# Antibody Fv changes against a LysR family transcriptional regulator

The target is a LysR family transcriptional regulator from Pseudomonadota, possibly a single domain of it.

Target sequence: MENDPRLSLRLHFDSLTFGRGKADLLQAIAEEGSISAAGRRLGMSYRRAWALVEEMNRHFRAPLVESARGGAGGGGAGLTDLGRAVLGEYRALESLVRGAPQLAALRDMLARK

Starting Fv, with each chain numbered sequentially: VH: QVQLVQSGAEVKKPGSSVKVSCKASGGSISKHIISWVRQAPGQGLEWMGWIHHLFGNTNYAQKFQGRVIITADESSNTAYMELNSLKSEDTAVYYCAKLSFRLRRRDGKLVLEEEVIWGQGTMVTVSS VL: DIVLTQTPLSLPVSLGDQASISCRSSQSLVESDGYIGLHWYLQKPGQSPKLLIYKASERASGVPDRFSGSGSGTDFTLKISRVEAEDLGVYFCSQDAHDDSVTFGAGTKLELK

Computed backbone of the complex, before any changes:
Amino acid sequence: MENDPRLSLRLHFDSLTFGRGKADLLQAIAEEGSISAAGRRLGMSYRRAWALVEEMNRHFRAPLVESARGGAGGGGAGLTDLGRAVLGEYRALESLVRGAPQLAALRDMLARK
Amino acid sequence: QVQLVQSGAEVKKPGSSVKVSCKASGGSISKHIISWVRQAPGQGLEWMGWIHHLFGNTNYAQKFQGRVIITADESSNTAYMELNSLKSEDTAVYYCAKLSFRLRRRDGKLVLEEEVIWGQGTMVTVSS
Amino acid sequence: DIVLTQTPLSLPVSLGDQASISCRSSQSLVESDGYIGLHWYLQKPGQSPKLLIYKASERASGVPDRFSGSGSGTDFTLKISRVEAEDLGVYFCSQDAHDDSVTFGAGTKLELK
Repeated sequence: MENDPRLSLRLHFDSLTFGRGKADLLQAIAEEGSISAAGRRLGMSYRRAWALVEEMNRHFRAPLVESARGGAGGGGAGLTDLGRAVLGEYRALESLVRGAPQLAALRDMLARK
Repeated sequence: QVQLVQSGAEVKKPGSSVKVSCKASGGSISKHIISWVRQAPGQGLEWMGWIHHLFGNTNYAQKFQGRVIITADESSNTAYMELNSLKSEDTAVYYCAKLSFRLRRRDGKLVLEEEVIWGQGTMVTVSS
Repeated sequence: DIVLTQTPLSLPVSLGDQASISCRSSQSLVESDGYIGLHWYLQKPGQSPKLLIYKASERASGVPDRFSGSGSGTDFTLKISRVEAEDLGVYFCSQDAHDDSVTFGAGTKLELK
């Protein structure tokens, strides 16, 4: 819809912050099939992307990202079943917020020029 | 804590090759990014490349592309750097460095901090 | 390739002095999510390099608080509030931003007057 705000949804679980950045990385890994390619797509270094993957893999009950049989010159990676579930739940939560009538109400309260 | 122990010093002739080893203890070498960096006598640090064996990923500095081969062997927990077609300007100390992360409690939260562990260095002398 | 330019290349000090070392990058080291791919190492004579500061301003474990890093974009600074004998050596900045490559500055030798 026109006028939709930029949504920045960040979840703070005890020792983990999970927001759009981590969700976008999981999605990019799933679509690109490697951490290196996902990082390039998102404008982040391999070291940064891997640090985010390592953070997620250590904070959830099982890894979200696993190695896959890779081709020459690039590492293969994909989401685990848990990784797909975490991404799916986060995106569903984003969709719920975007669909909330409260957003339209807040937009109507903004000053007009 | 993880440690990296490198193979001993080598003297090589121009045109030959060298293969330096970097053995890890206290953790799996394949789970971490292993960088190779060299330092010519009295000079600065020069990155050669890295390997992240768990994900099957390597990257080489353009200067060394085609001359350097970085590998890892999970069974021996050892990374290797092979440099071919040696010249006198390849005389340097060669380091491996392991990129590690550790969980640390800061302000009541667990965070991943970067931890870089260097090997002791391997002197490679190229002379006729 | 990203070029890092350190100044000065040699920094003579007396013990107890404040020291300041600059690292300038040929392009921004800040990624879209706010990651800053600029790190500082100290190499003492006869030793391997040791990580001091990562992500421009974060002290590595065991690094005294007299070391501080600052900067964003292309201009970064390492400061030592009170130089001690154990701080002498060569300081390198390093970058791992944006792609899979790594570069180092030429180094700054911190030495006694």

All structures and binding effects here were predicted, and none were measured.

## Heavy L54Y and heavy F55L

Combining heavy L54Y and F55L in CDR-H2 was predicted to be very harmful. Heavy Leu54 had only grazed target Ser67, while heavy Phe55 lay against target Ile35, Trp50, Glu66, Ser67 and Ala77. The mutant could not be placed reliably. Leucine may have covered that broad patch poorly, or the tyrosine may have crowded it.

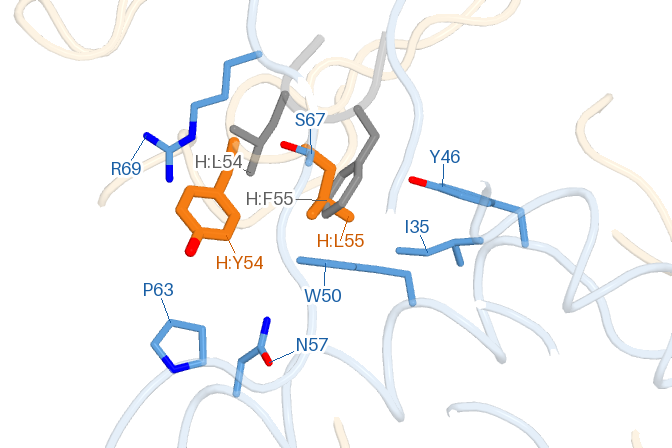
Heavy L54Y and F55L near target Ile35, Trp50 and Ser67, with old side chains gray, new ones orange and target residues blue. These views use one predicted model apiece and draw its polar contacts as dashes; the description keeps to bonds found in a majority of the models.

## Heavy H52Y and light E31Y

Predicted affinity fell sharply with heavy H52Y and light E31Y. In CDR-H2, heavy His52 had hydrogen-bonded to target Tyr46 and rested against Trp50. In CDR-L1, light Glu31 had touched target Met44 and bonded to the Ser45 backbone. No dependable binding mode emerged, and either tyrosine could have disrupted these polar contacts.

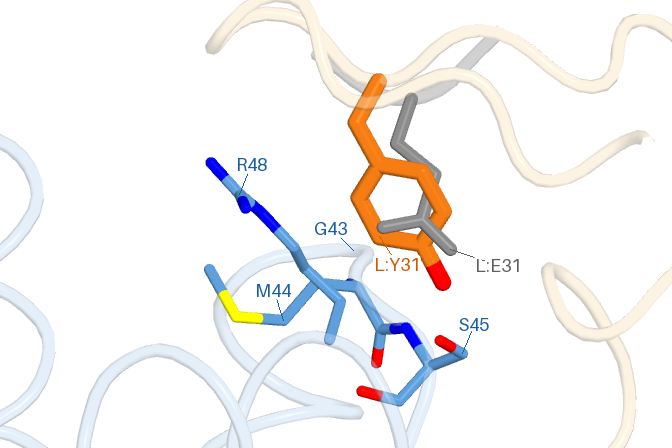
Light E31Y, overlaid on the template's pose, near target Met44 and Ser45.

## Light Y35L and light A97L

With light Y35L and A97L, the Fv was predicted to bind more weakly. Light Tyr35 (CDR-L1) had leaned on target Arg48, and light Ala97 (CDR-L3) had brushed Ser45. The new arrangement was uncertain. Aromatic rings pair well with arginine, so losing one may have contributed.

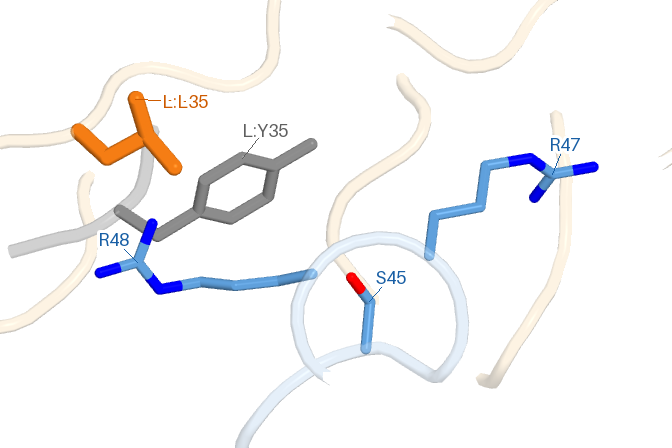
Light Y35L near target Arg47 and Arg48.

## Heavy F55L and heavy L110D

Heavy F55L with L110D was predicted to be strongly deleterious. The pair removed the ring beside target Ile35 and Trp50 and put a charge where heavy Leu110 (CDR-H3) had met target Ser15. Without a trustworthy structure or either change alone, the cause remained open.

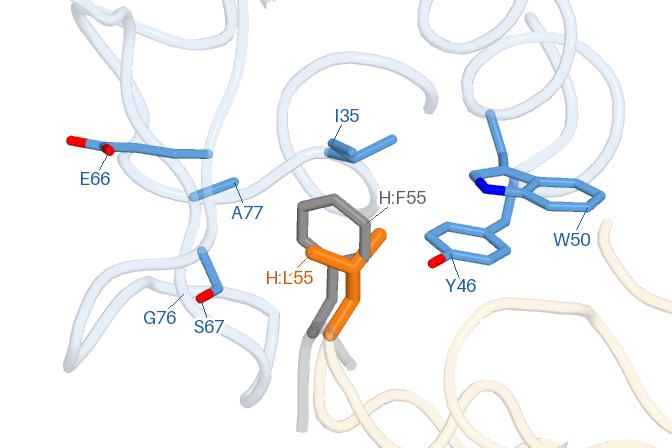
Heavy F55L near target Ile35, Trp50 and Ser67.

## Heavy K31L

Heavy K31L, in CDR-H1, lowered predicted affinity greatly. The lysine had only skimmed target Trp50, yet the mutant found no convincing position on the target. So slight a contact did not explain the loss.

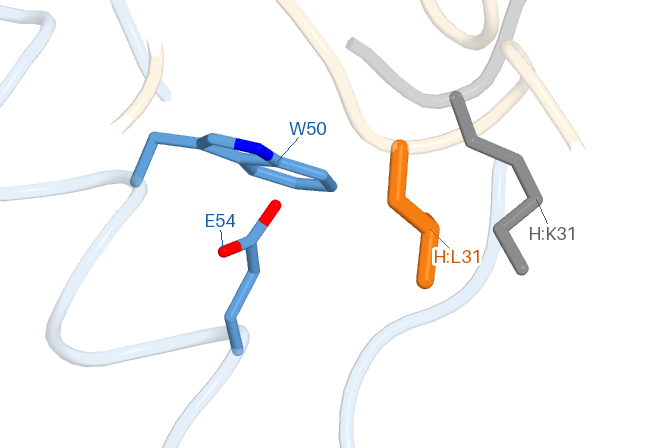
Heavy K31L near target Trp50 and Glu54.

## Light D96E

Light D96E, in CDR-L3, was predicted to be beneficial and became the template. Glutamate kept aspartate's packing and salt bridge with target Arg47, and its backbone hydrogen bond to Ser45.

In CDR-H3, heavy Leu99 traded packing on target Arg47 for a backbone hydrogen bond. Heavy Arg102 gained a salt bridge to target Glu54 but approached the like-charged Arg58, and packing on target Ala51 and Glu55 was lost. The longer acid may have let the loops settle differently while preserving the charge pair.

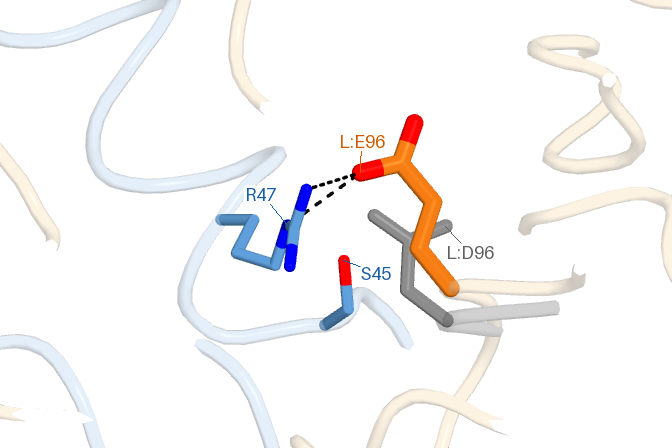
Light D96E beside target Ser45 and Arg47.

## Heavy K31Q

The heavy K31Q mutant was predicted to bind much more weakly. Glutamine skimmed target Trp50 just as lysine had, so the contacts offered no explanation. Both replacements tried here removed a positive charge, which may have mattered.

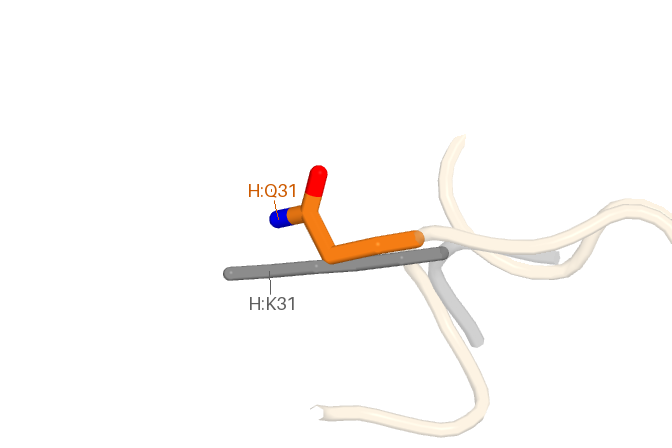
Heavy K31Q, with no target residue close enough to be drawn.

## Heavy I33F

A steep fall in predicted affinity followed heavy I33F. This CDR-H1 isoleucine had nestled against Tyr46, Arg47 and Trp50 on a target helix. Phenylalanine gave no reliable complex, suggesting that the site depended on isoleucine's compact shape.

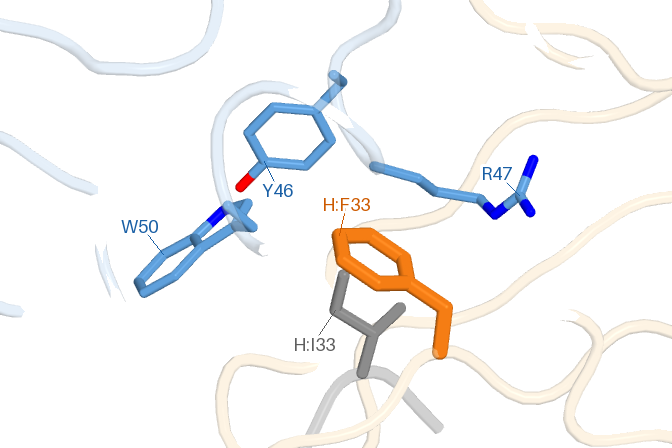
Heavy I33F beside target Tyr46, Arg47 and Trp50.

## Heavy I33L and heavy L54I

Together, heavy I33L and L54I were predicted to be highly deleterious. Heavy Leu33 kept target Tyr46 and Arg47 but lost Trp50, and heavy Ile54 grazed only Ser67, where leucine had also reached Trp50. Heavy Phe55 left target Glu66, and backbone hydrogen bonds from heavy Leu99 to target Arg47 and light Ser32 to target Gly43 disappeared. Since these side chains are isomers, branching probably mattered, though neither change was isolated.

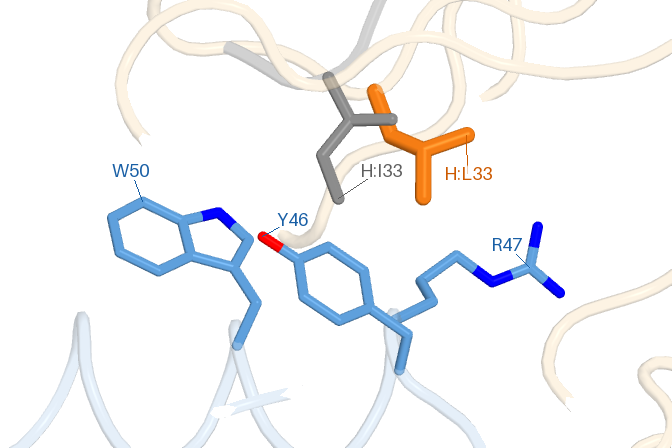
Heavy I33L beside target Tyr46, Arg47 and Trp50.

## Heavy I33Y

Heavy I33Y was predicted to be severely harmful. Isoleucine's fit against target Tyr46, Arg47 and Trp50 gave way to an unresolved binding mode. Like phenylalanine, tyrosine probably had the wrong shape for this spot.

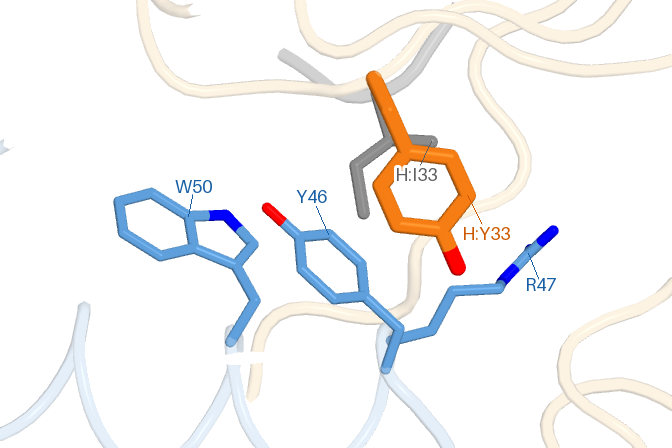
Heavy I33Y, overlaid on the template's pose, near target Tyr46, Arg47 and Trp50.

## Heavy F55H and heavy N57Q

For heavy F55H plus N57Q, predicted affinity dropped a long way. Heavy Phe55 had spanned target Ile35, Trp50 and the Val65–Ser67 strand, while heavy Asn57 had hydrogen-bonded to target Tyr46. The mutant's placement was unclear. A smaller, more polar ring or an overlong amide could each have spoiled the CDR-H2 fit.

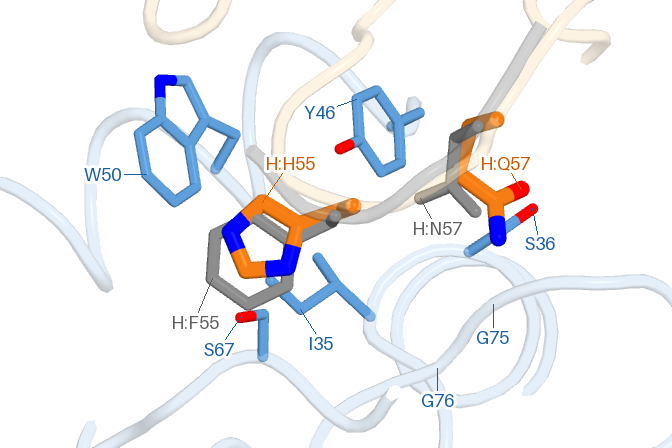
Heavy F55H and N57Q near target Ile35, Tyr46 and Trp50.

## Heavy F55Y and light D100L

Pairing heavy F55Y with light D100L was predicted to weaken binding greatly. The first added a hydroxyl to the ring beside target Ile35. The second removed a CDR-L3 carboxylate that had formed a salt bridge with target Arg40 and hydrogen bonds to Ser36 and the Tyr46 backbone. No credible complex resulted, plausibly because leucine cannot make those side-chain bonds.

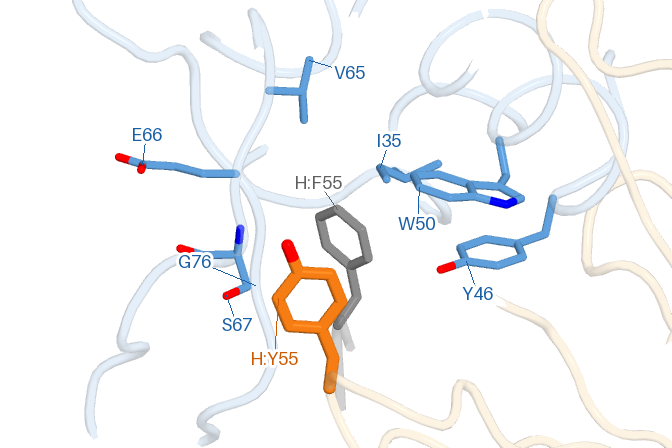
Heavy F55Y, overlaid on the template's pose, near target Ile35, Trp50 and Ser67.

## Heavy F55H and light S32Y

Heavy F55H with light S32Y was predicted to be harmful. Histidine kept target Ile35, Trp50 and Ser67 and gained a backbone bond with Gly76, but lost Val65, Glu66 and Ala77. In CDR-L1, light Ser32 had bonded to the backbone of target Leu42 and Gly43. Tyrosine instead met target Gly21 and Met44 and hydrogen-bonded to Asp24.

The Fv shifted, and heavy Phe101 gained target Trp50 and Ala51, while heavy Ile33 lost Arg47 and heavy Arg102 lost Glu54. The new contacts apparently did not compensate.

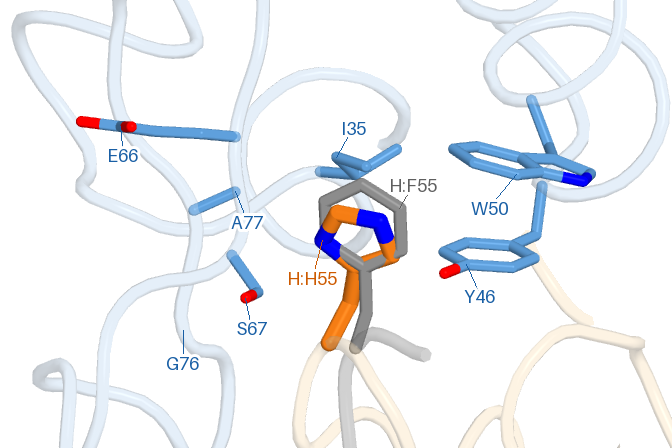
Heavy F55H near target Ile35, Trp50 and Ser67.

## Heavy F55Y and heavy L112F

Predicted affinity rose with heavy F55Y and L112F, and both were carried forward. Heavy Tyr55 kept target Ile35, Ser67 and Ala77 and made a backbone bond with Gly76, but left Trp50, Val65 and Glu66. In CDR-H3, heavy Leu112 had lacked a lasting contact, whereas phenylalanine lay against target Glu54 and Glu55, perhaps thanks to its longer reach.

Heavy Leu99 now packed against target Arg47 and Trp50, and heavy Arg102 moved away from both Glu54 and Arg58. Neither change could be credited alone, but tyrosine's acceptance here suggested that light D100L had driven the earlier loss.

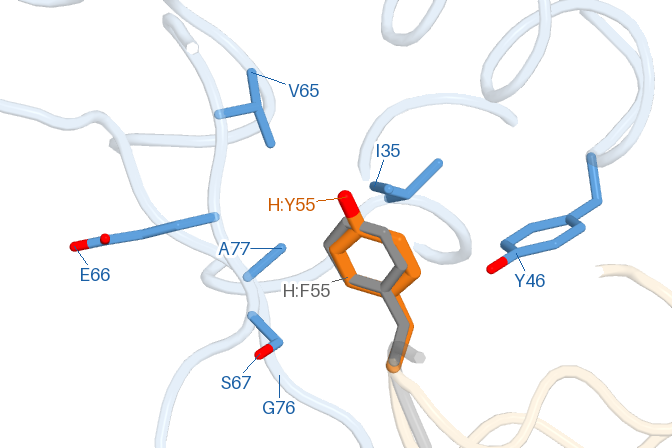
Heavy F55Y near target Ile35, Ser67, Gly76 and Ala77.

## Heavy H32N and light A56V

Heavy H32N with light A56V was predicted to bind more tightly and became the template. Asparagine kept histidine's contact with target Trp50 from CDR-H1, and light position 56 (CDR-L2) made no stable target contact before or after. Heavy Leu110 gained a backbone hydrogen bond to target Ser15, light Asp100 gained packing on Tyr46, and light Glu96 lost its bond to Ser45. The benefit may have been indirect, as the changed residues' contacts did not explain it.

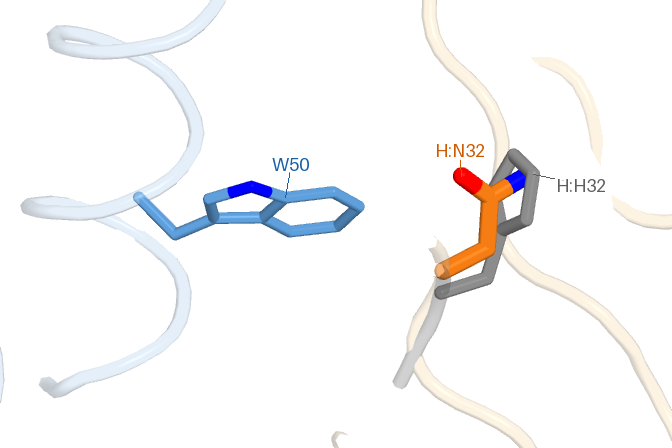
Heavy H32N beside target Trp50.

## Heavy F112L and light E31D

Heavy F112L with light E31D was predicted to be very deleterious. Leucine gave up target Glu54 and Glu55. Light Glu31 had hydrogen-bonded to the side chain and backbone of target Ser45, while aspartate only touched Met44. Heavy Asn32 also lost target Trp50. Both replacements were shorter, so either may have lacked the reach.

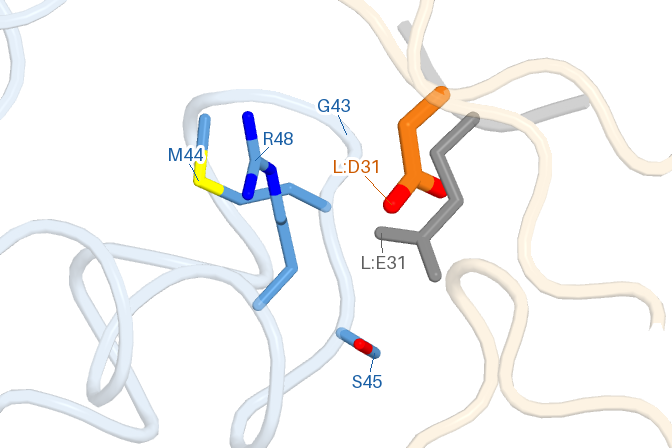
Light E31D near target Met44 and Ser45.

## The final design and what the target favors

The best design carried heavy H32N, F55Y and L112F with light A56V and D96E. Its modelled interface was confident, and it was predicted to bind far more tightly than the starting Fv.

Final sequence: VH: QVQLVQSGAEVKKPGSSVKVSCKASGGSISKNIISWVRQAPGQGLEWMGWIHHLYGNTNYAQKFQGRVIITADESSNTAYMELNSLKSEDTAVYYCAKLSFRLRRRDGKLVFEEEVIWGQGTMVTVSS VL: DIVLTQTPLSLPVSLGDQASISCRSSQSLVESDGYIGLHWYLQKPGQSPKLLIYKVSERASGVPDRFSGSGSGTDFTLKISRVEAEDLGVYFCSQEAHDDSVTFGAGTKLELK

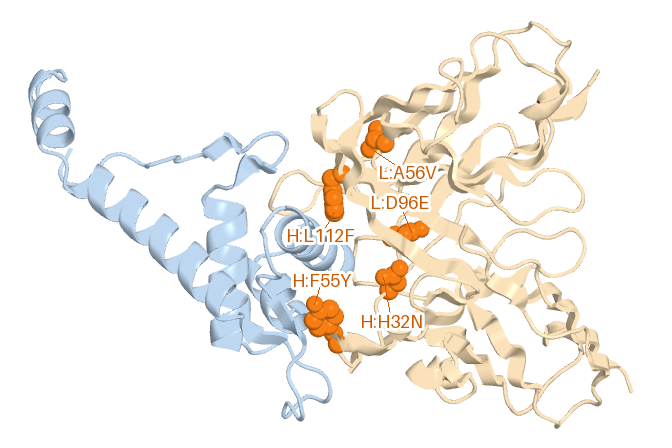
The final complex, with the target pale blue, the Fv pale orange and the changed side chains as orange spheres.

The predictions favored a close fit around target Tyr46 and Trp50, with isoleucine at heavy 33 and hydrogen bonds to Tyr46 from heavy His52 and Asn57. Target Arg47 was paired with acids, light Glu96 and heavy Glu114, and target Arg48 with light Asp33 and the ring of light Tyr35. Light Glu31, Ser32 and Asp100 supplied hydrogen bonds along target Leu42–Tyr46.

On the flanks, the best designs had a large aromatic at heavy 55, against target Ile35, Ser67 and Ala77, and phenylalanine at heavy 112, against target Glu54 and Glu55.

The clearest things to avoid were rings at heavy 33 and replacing heavy Lys31 with leucine or glutamine. On paired changes alone, the predictions also disfavored leucine or histidine at heavy 55, tyrosine at heavy 52 or light 31 and 32, aspartate at light 31, and leucine at light 35 or 100.